# A nanobody against the small subunit of molybdopterin converting factor

A phenylalanine on a short helix, next to an arginine, is the most distinctive residue of the site examined on the small subunit of molybdopterin converting factor. Strands and loops around it offered a mixture of charged, polar and nonpolar groups.

Target sequence: MSVKVLIPTPLQKLTRDQAMLECHATSISELLDSLEEDCPGIKGRLCDESGQLRRFINFYVNNEDIRFLDGPQTPLQDGDEVSIIPAIAGG

Starting nanobody: QLQLVESGGGLVQAGGSLRLSCTASGSTDLMGWFRQGPGKEREFVASILVINGITNYVDSVKGRFTISRDNAKNTLYLQMNSLKSEDTAVYYCAAVQDSESGYSVHWGKGTRVTVSS

Computed backbone of the complex, before any changes:
């Protein structure tokens, strides 16, 4: 599955300053592995040491937060757009 | 167990407005509204991140619906303006609680909105 991944500004140093990448993946979990292969170090910014997604990083598939879908197992289709949005605590 | 109690549904004329509320019994990290129309699958309507207030909407409601939250009351709102017959549905409140081991998703029982022409 060919998907577009929108990269937040704080992570773009890891993506050769690209704000958008095209990746091949069938799930969010597989997308994370594909991103790490292309951009070493990025998975460490998105996941904790146990491999779970960090609480303050939000993933959207076509404007829907993956926690309302299947989380890391959320399936991806050709042409899907995945947005990675860091949350910033206001306190 | 997190409880979500919706209210505010009812019968309204097309072009009218209605405000839905959903009170949560505990802390949440993401809240949203979904709806299920007659003979249709449940669809996403809007969401709000609790920590920073970032919102998302399905395209069909942009400019007409506004999601908001009152932190002090643990209450989620959906202001629905310029209602259309296509908005007729049961509206469900949804919430996510994050934890160190993952997250859990919680659903309310729903509140019915009927838009008459």
């Amino acid at each position: 599955m060919s998907v577009k991944v929108l990269i937040p500004t704080p992570l773009q140093k890891l993506t050769r300053d690209q704000a958008m990448l095209e990746c091949h993946a069938t799930s969010i979990s597989e997308l994370l592995d594909s991103l790490e292969e292309d951009c070493p170090g990025i998975k460490g910014r998105l996941c904790d040491e146990s491999g779970q997604l960090r609480r303050f990083i939000n993933f959207y598939v076509n404007n829907e937060d993956i926690r309302f879908l299947d989380g890391p197992q959320t399936p991806l289709q050709d042409g899907d757009e995945v947005s990675i949005i860091p949350a910033i605590a206001g306190g | 167990q997190l409880q979500l109690v919706e209210s505010g549904g009812g019968l309204v004329q097309a072009g009218g407005s209605l405000r839905l509320s959903c009170t949560a019994s505990g802390s949440t990290d993401l809240m949203g509204w979904f709806r299920q129309g007659p003979g249709k699958e449940r669809e996403f309507v809007a969401s709000i991140l609790v920590i920073n207030g970032i919102t998302n909407y399905v395209d069909s409601v942009k400019g007409r619906f506004t999601i908001s939250r009152d932190n002090a009351k643990n209450t989620l709102y959906l202001q629905m303006n310029s209602l259309k017959s296509e908005d007729t549905a049961v509206y469900y409140c949804a919430a996510v609680q994050d934890s160190e081991s993952g997250y859990s998703v919680h659903w309310g029982k729903g509140t019915r909105v009927t838009v008459s022409s």

All structures and outcomes described here were predicted by computation, and none was checked in the laboratory. Residues are numbered sequentially along each chain, not by an antibody scheme.

In the starting design, binder residues L30, F34, A94, V96 and V105 gathered around that phenylalanine, target F68. Binder D98 formed a salt bridge with target R67, as did binder D29 with target R55.

## The rim of the interface

The binder edit I51→M left the modelled interaction about as strong as before. Isoleucine had rested against target A89, whereas methionine lay against target A87. One small nonpolar contact apparently substituted for another, and I51 was retained.

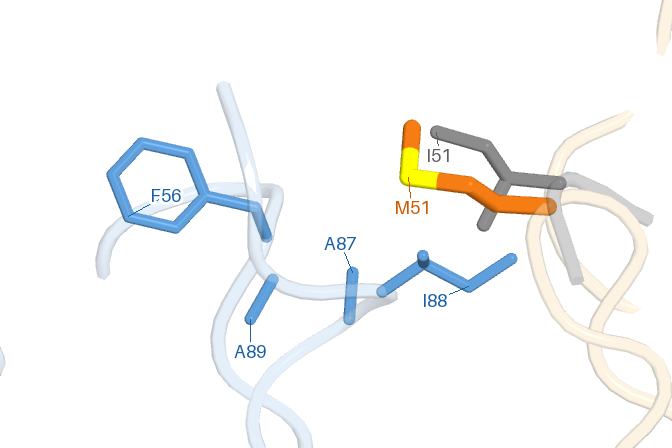
The I51→M edit, with the old side chain in gray, the new one in orange, and target F56, A87, I88 and A89 in blue. Only one of the repeated predictions is pictured each time, with dashes for its possible hydrogen bonds; a bond that most other predictions lack is treated as absent in the text.

Y103→K made no appreciable difference to predicted strength. The tyrosine had lain against target R67 and hydrogen-bonded to the backbone of target G71. Lysine found no lasting partner, and binder D98 lost its contact with target R55. The contacts did not explain why these losses were tolerated, and the edit was not kept.

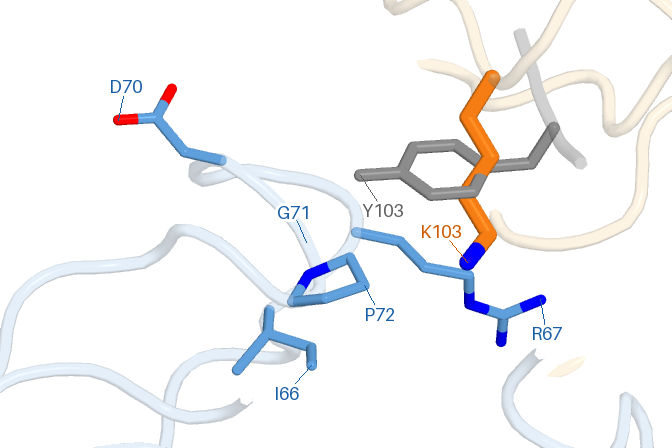
Y103→K, shown with target I66, R67, D70, G71 and P72.

With N56→Y, the strength of the modelled interaction was essentially unchanged. Tyrosine preserved the asparagine's contact with Y60, on a target strand, and also reached N63 in a target loop. The wider coverage brought no evident benefit, so N56 stayed.

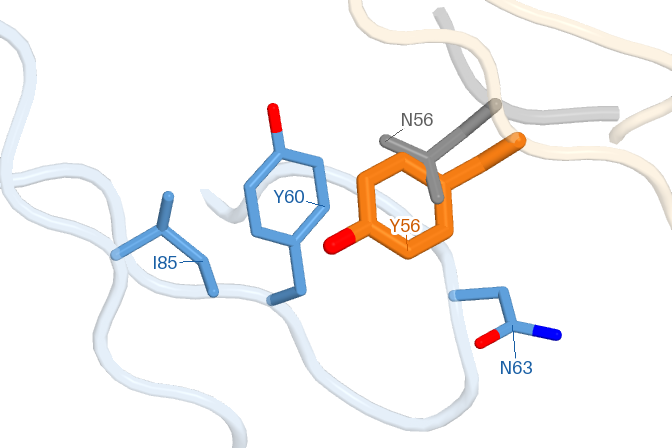
N56→Y beside target Y60, N63 and I85.

## The helix and its flanking loops

L30→Q made the modelled interaction much weaker. Leucine had fitted against target D65, R67 and F68, but the glutamine variant could not be placed reliably on the target. A polar amide was probably a poor substitute for hydrocarbon beside the phenylalanine ring.

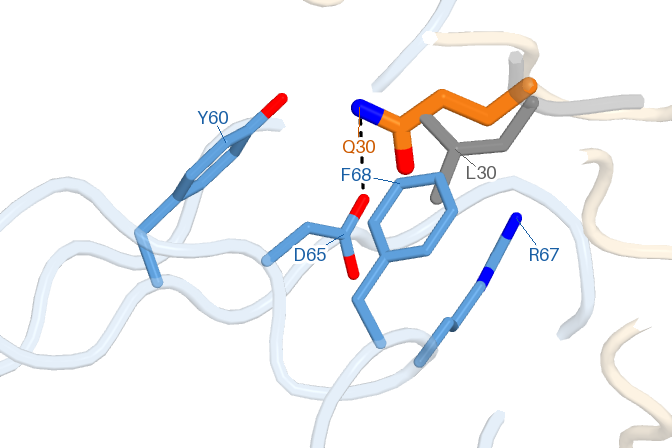
L30→Q among target Y60, D65, R67 and F68.

The predicted interaction weakened with D98→W. Aspartate had touched target R55 while pairing with the charge of target R67. Tryptophan removed that charge pairing and added a bulky ring, although the resulting complex was too uncertain to show which mattered more.

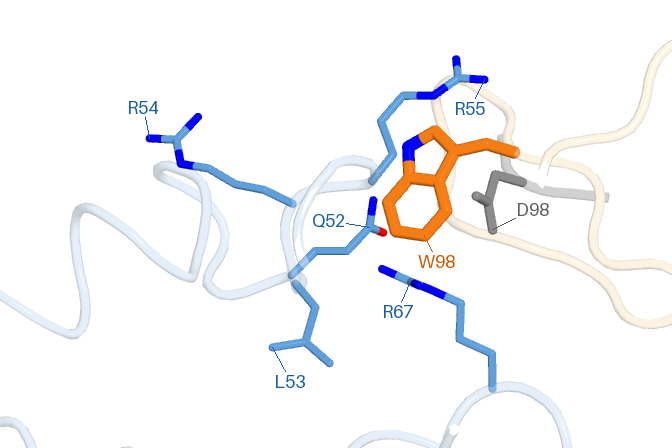
D98→W with target Q52, L53, R54, R55 and R67.

E100→Y neither strengthened nor weakened the modelled interaction noticeably. Both side chains only grazed target Q52, suggesting that this position lay too far out for its chemistry to matter much. The starting sequence remained the best design so far.

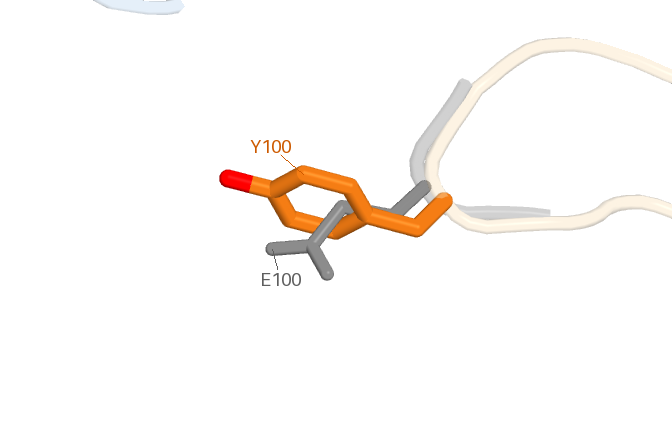
E100→Y, with no target residue near enough to be drawn.

After D98→V, the modelled interaction was far weaker, and no dependable binding arrangement emerged. Short, branched and nonpolar, valine had no means of replacing the aspartate's salt bridge to target R67, which plausibly accounted for the loss.

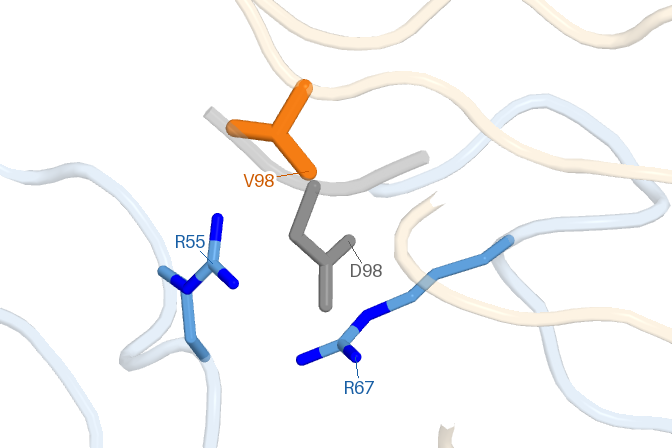
D98→V alongside target R55 and R67.

D98→E held the predicted strength roughly level. Glutamate kept the contact with target R55 and the salt bridge to target R67, and its longer side chain also formed a salt bridge with R55. Preserving the carboxylate seemed sufficient to maintain the interaction, but the added pairing gave no advantage, and D98 was retained.

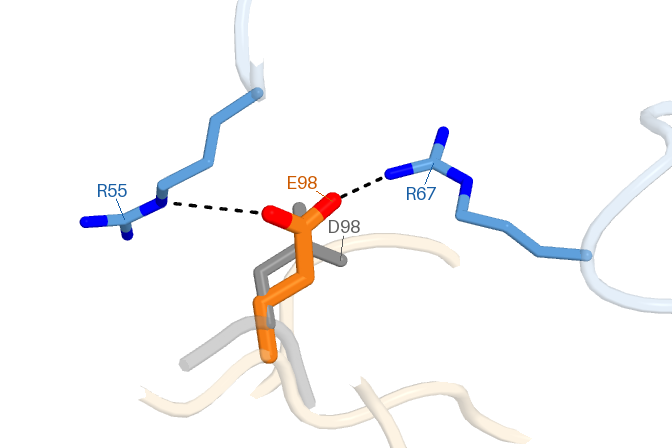
D98→E alongside target R55 and R67.

G32→F sharply weakened the modelled interaction. Glycine had only brushed target F68, and the variant had no trustworthy position on the target. Having no side chain, glycine may have left room for the target's ring that a binder phenylalanine would obstruct.

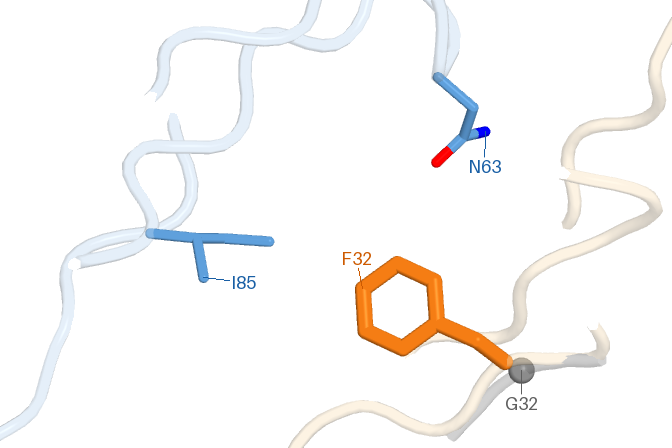
G32→F, with the old binder laid onto the new pose and target N63 and I85 drawn.

A large drop in predicted strength followed A94→L. The alanine methyl group had sat directly against target F68, whereas with leucine the arrangement of the complex became uncertain. As at binder position 32, the likely cause was crowding of the space occupied by the ring.

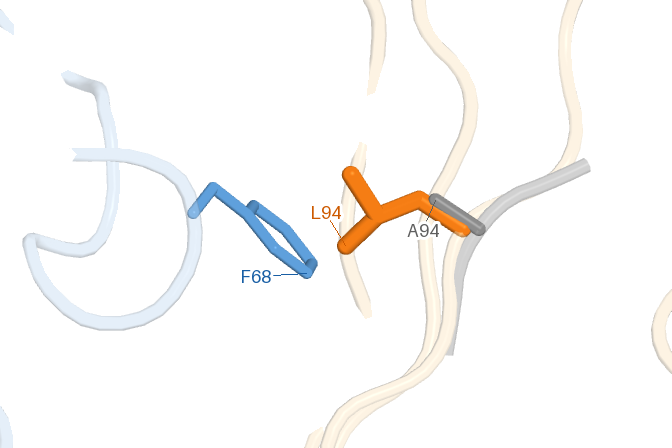
A94→L next to target F68.

## The strand surface and the arginine pair

I54→R strengthened the modelled interaction. Isoleucine had scarcely reached I85 on a target strand, while arginine settled against it. No salt bridge appeared, so the gain may have come from reach: the long aliphatic stem of arginine can cover a nonpolar residue while its charged tip stays in water. This variant became the best design so far.

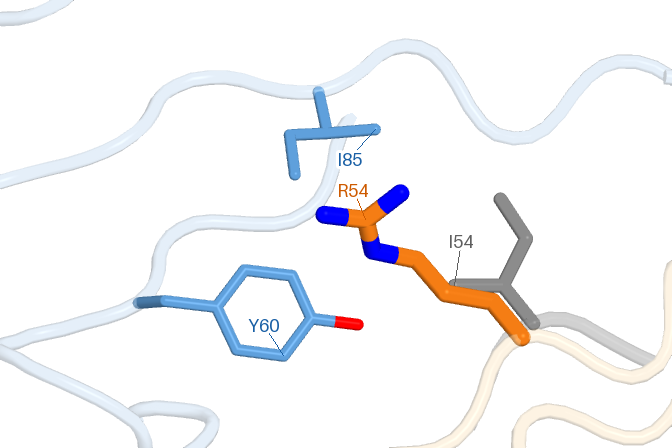
I54→R near target Y60 and I85.

On that background, D98→Y made the predicted interaction stronger. Tyrosine gave up the salt bridge to target R67 but lay against both target R55 and R67 and hydrogen-bonded to the latter. An aromatic face suits the flat, charged ends of arginines, and the hydroxyl offers a hydrogen-bond acceptor, which aspartate and glutamate also had but tryptophan and valine lacked.

Changes elsewhere may have contributed. Binder I51 gained contact with target F56, and the salt bridge from binder D29 to target R55, seen in the starting design, was regained. Binder Y103 lost its hydrogen bond to target G71. Binder Y98 was carried forward together with R54.

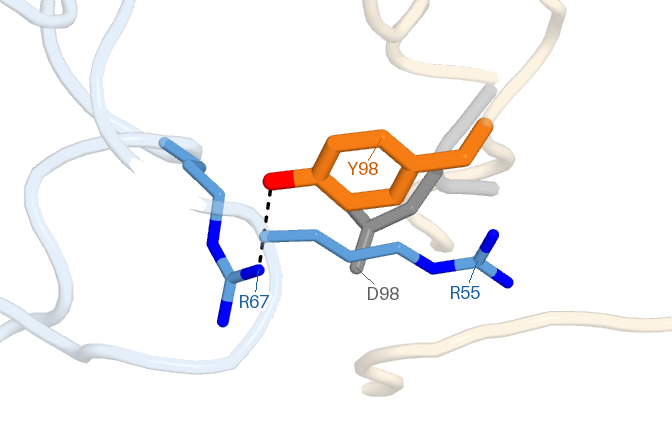
D98→Y alongside target R55 and R67.

## The loop near the target's C-terminus

N52→D left the modelled interaction much weaker than in the best design so far. Asparagine and aspartate both made only glancing contact with target A87, so the contacts did not explain the result. Possibly the position needed a hydrogen-bond donor, or could not accommodate a negative charge.

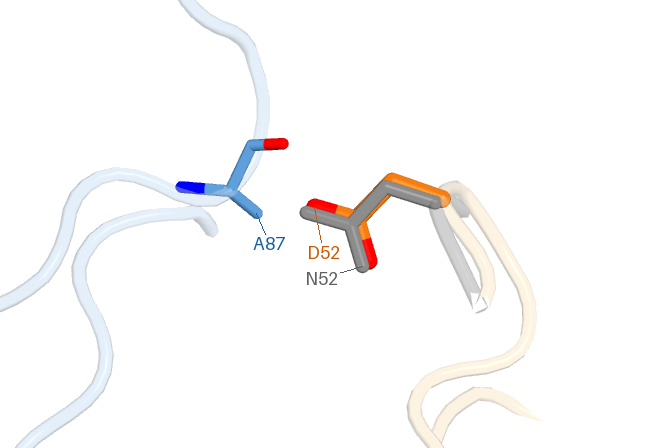
N52→D beside target A87.

## The helix face

Predicted strength fell steeply with V96→E. Valine had nestled against target R67 and F68, and the glutamate variant yielded no reliable complex. Although an acid might seem a natural partner for the arginine, the cost of burying a charge beside the phenylalanine probably outweighed any attraction.

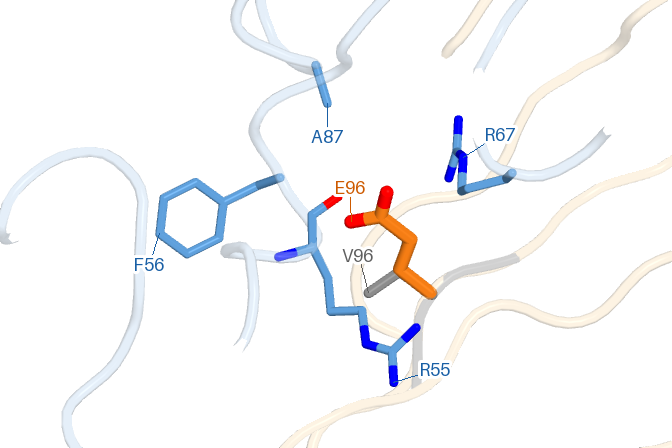
V96→E, with the old binder laid onto the new pose and target R55, F56, R67 and A87 drawn.

L30→N greatly weakened the modelled interaction. Asparagine formed a hydrogen bond to target D65 but lost the leucine's close fit against target D65, R67 and F68. Together with the glutamine variant, this suggested that nonpolar coverage was worth more here than a new polar bond.

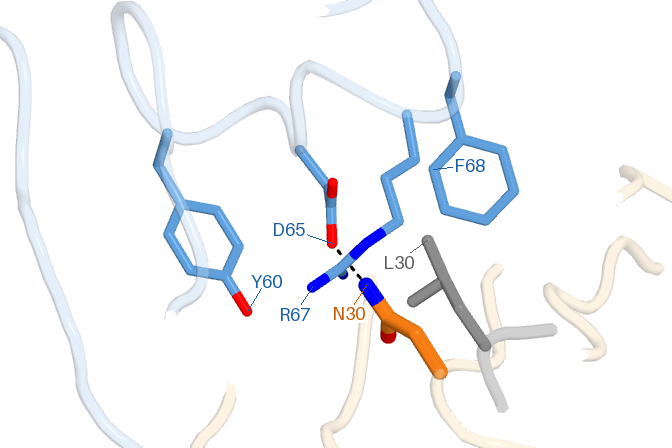
L30→N among target Y60, D65, R67 and F68.

## The strands and neighbouring arginines

N56→Y, now made in the binder carrying R54 and Y98, produced a far weaker modelled interaction. Asparagine had rested on target Y60, while the tyrosine variant could not be positioned with any certainty. Because the same edit had been neutral earlier, its effect appeared to depend on the background. Competition for space with binder R54 was one possibility, though no variant isolated it.

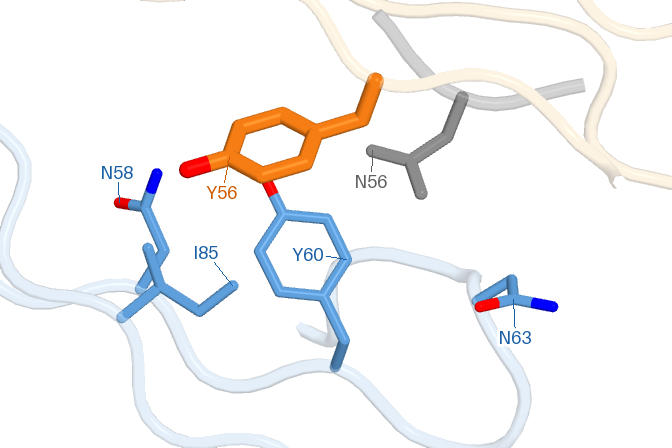
N56→Y beside target N58, Y60, N63 and I85.

With Y98→T, the predicted interaction became much weaker. Threonine kept none of the tyrosine's hold on target R55 and R67. Binder I51 also parted from target F56, and binder V105 from target F68, although binder Y103 recovered its hydrogen bond to target G71. A hydroxyl on so short and branched a side chain presumably could not reach the arginines.

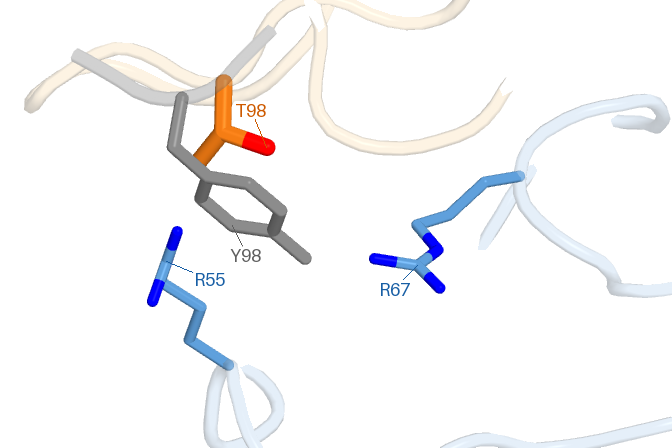
Y98→T alongside target R55 and R67.

L49→V gave a stronger modelled interaction. Leucine had pressed against target N58, whereas valine only skimmed target N58 and Y60. Reduced contact did not by itself explain the gain, but the smaller side chain may have let neighbouring residues settle more comfortably on the strand. The edit was kept.

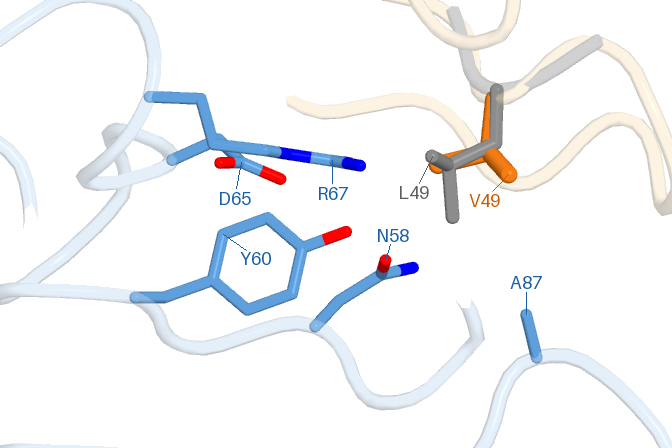
L49→V with target N58, Y60, D65, R67 and A87.

## The interface as a whole

The best design overall combined L49→V, I54→R and D98→Y. Its modelled interaction was far stronger than that of the starting nanobody, and its interface was predicted with confidence.

Final nanobody: QLQLVESGGGLVQAGGSLRLSCTASGSTDLMGWFRQGPGKEREFVASIVVINGRTNYVDSVKGRFTISRDNAKNTLYLQMNSLKSEDTAVYYCAAVQYSESGYSVHWGKGTRVTVSS

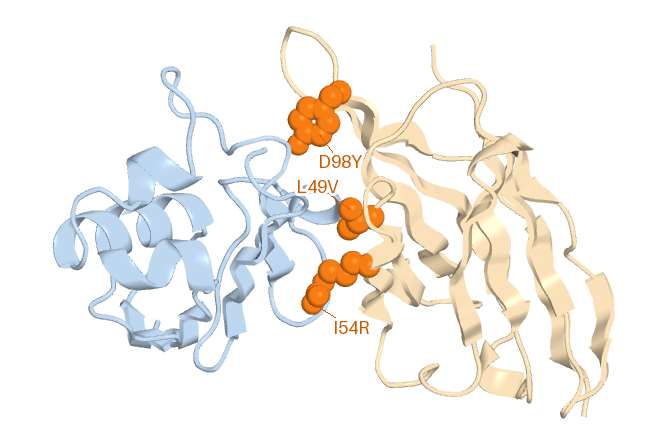
The whole final complex, with the target in pale blue, the binder in pale orange and the side chains that differ from the start as orange spheres.

The predictions favored a nonpolar enclosure for target F68, built from binder L30, F34, A94, V96 and V105, with small residues at positions 32 and 94. At target R55 and R67, they favored a side chain at binder position 98 able to reach R67 with a hydrogen-bond acceptor. An acid served and tyrosine served better, accompanied by binder D29 pairing with target R55.

Along the strands and adjoining loop, the preferred binder had a long side chain at position 54 against target I85 and a compact one at 49. It also kept N56 on target Y60, a nonpolar residue at 51 by target F56 and I88, and a neutral N52, which in the final model hydrogen-bonded to the backbone of target A87. The predictions argued against polar amides at binder position 30, acids at 52 or 96, bulk at 32 or 94, tryptophan or short branched residues at 98, and tyrosine at 56 once binder R54 and Y98 were in place.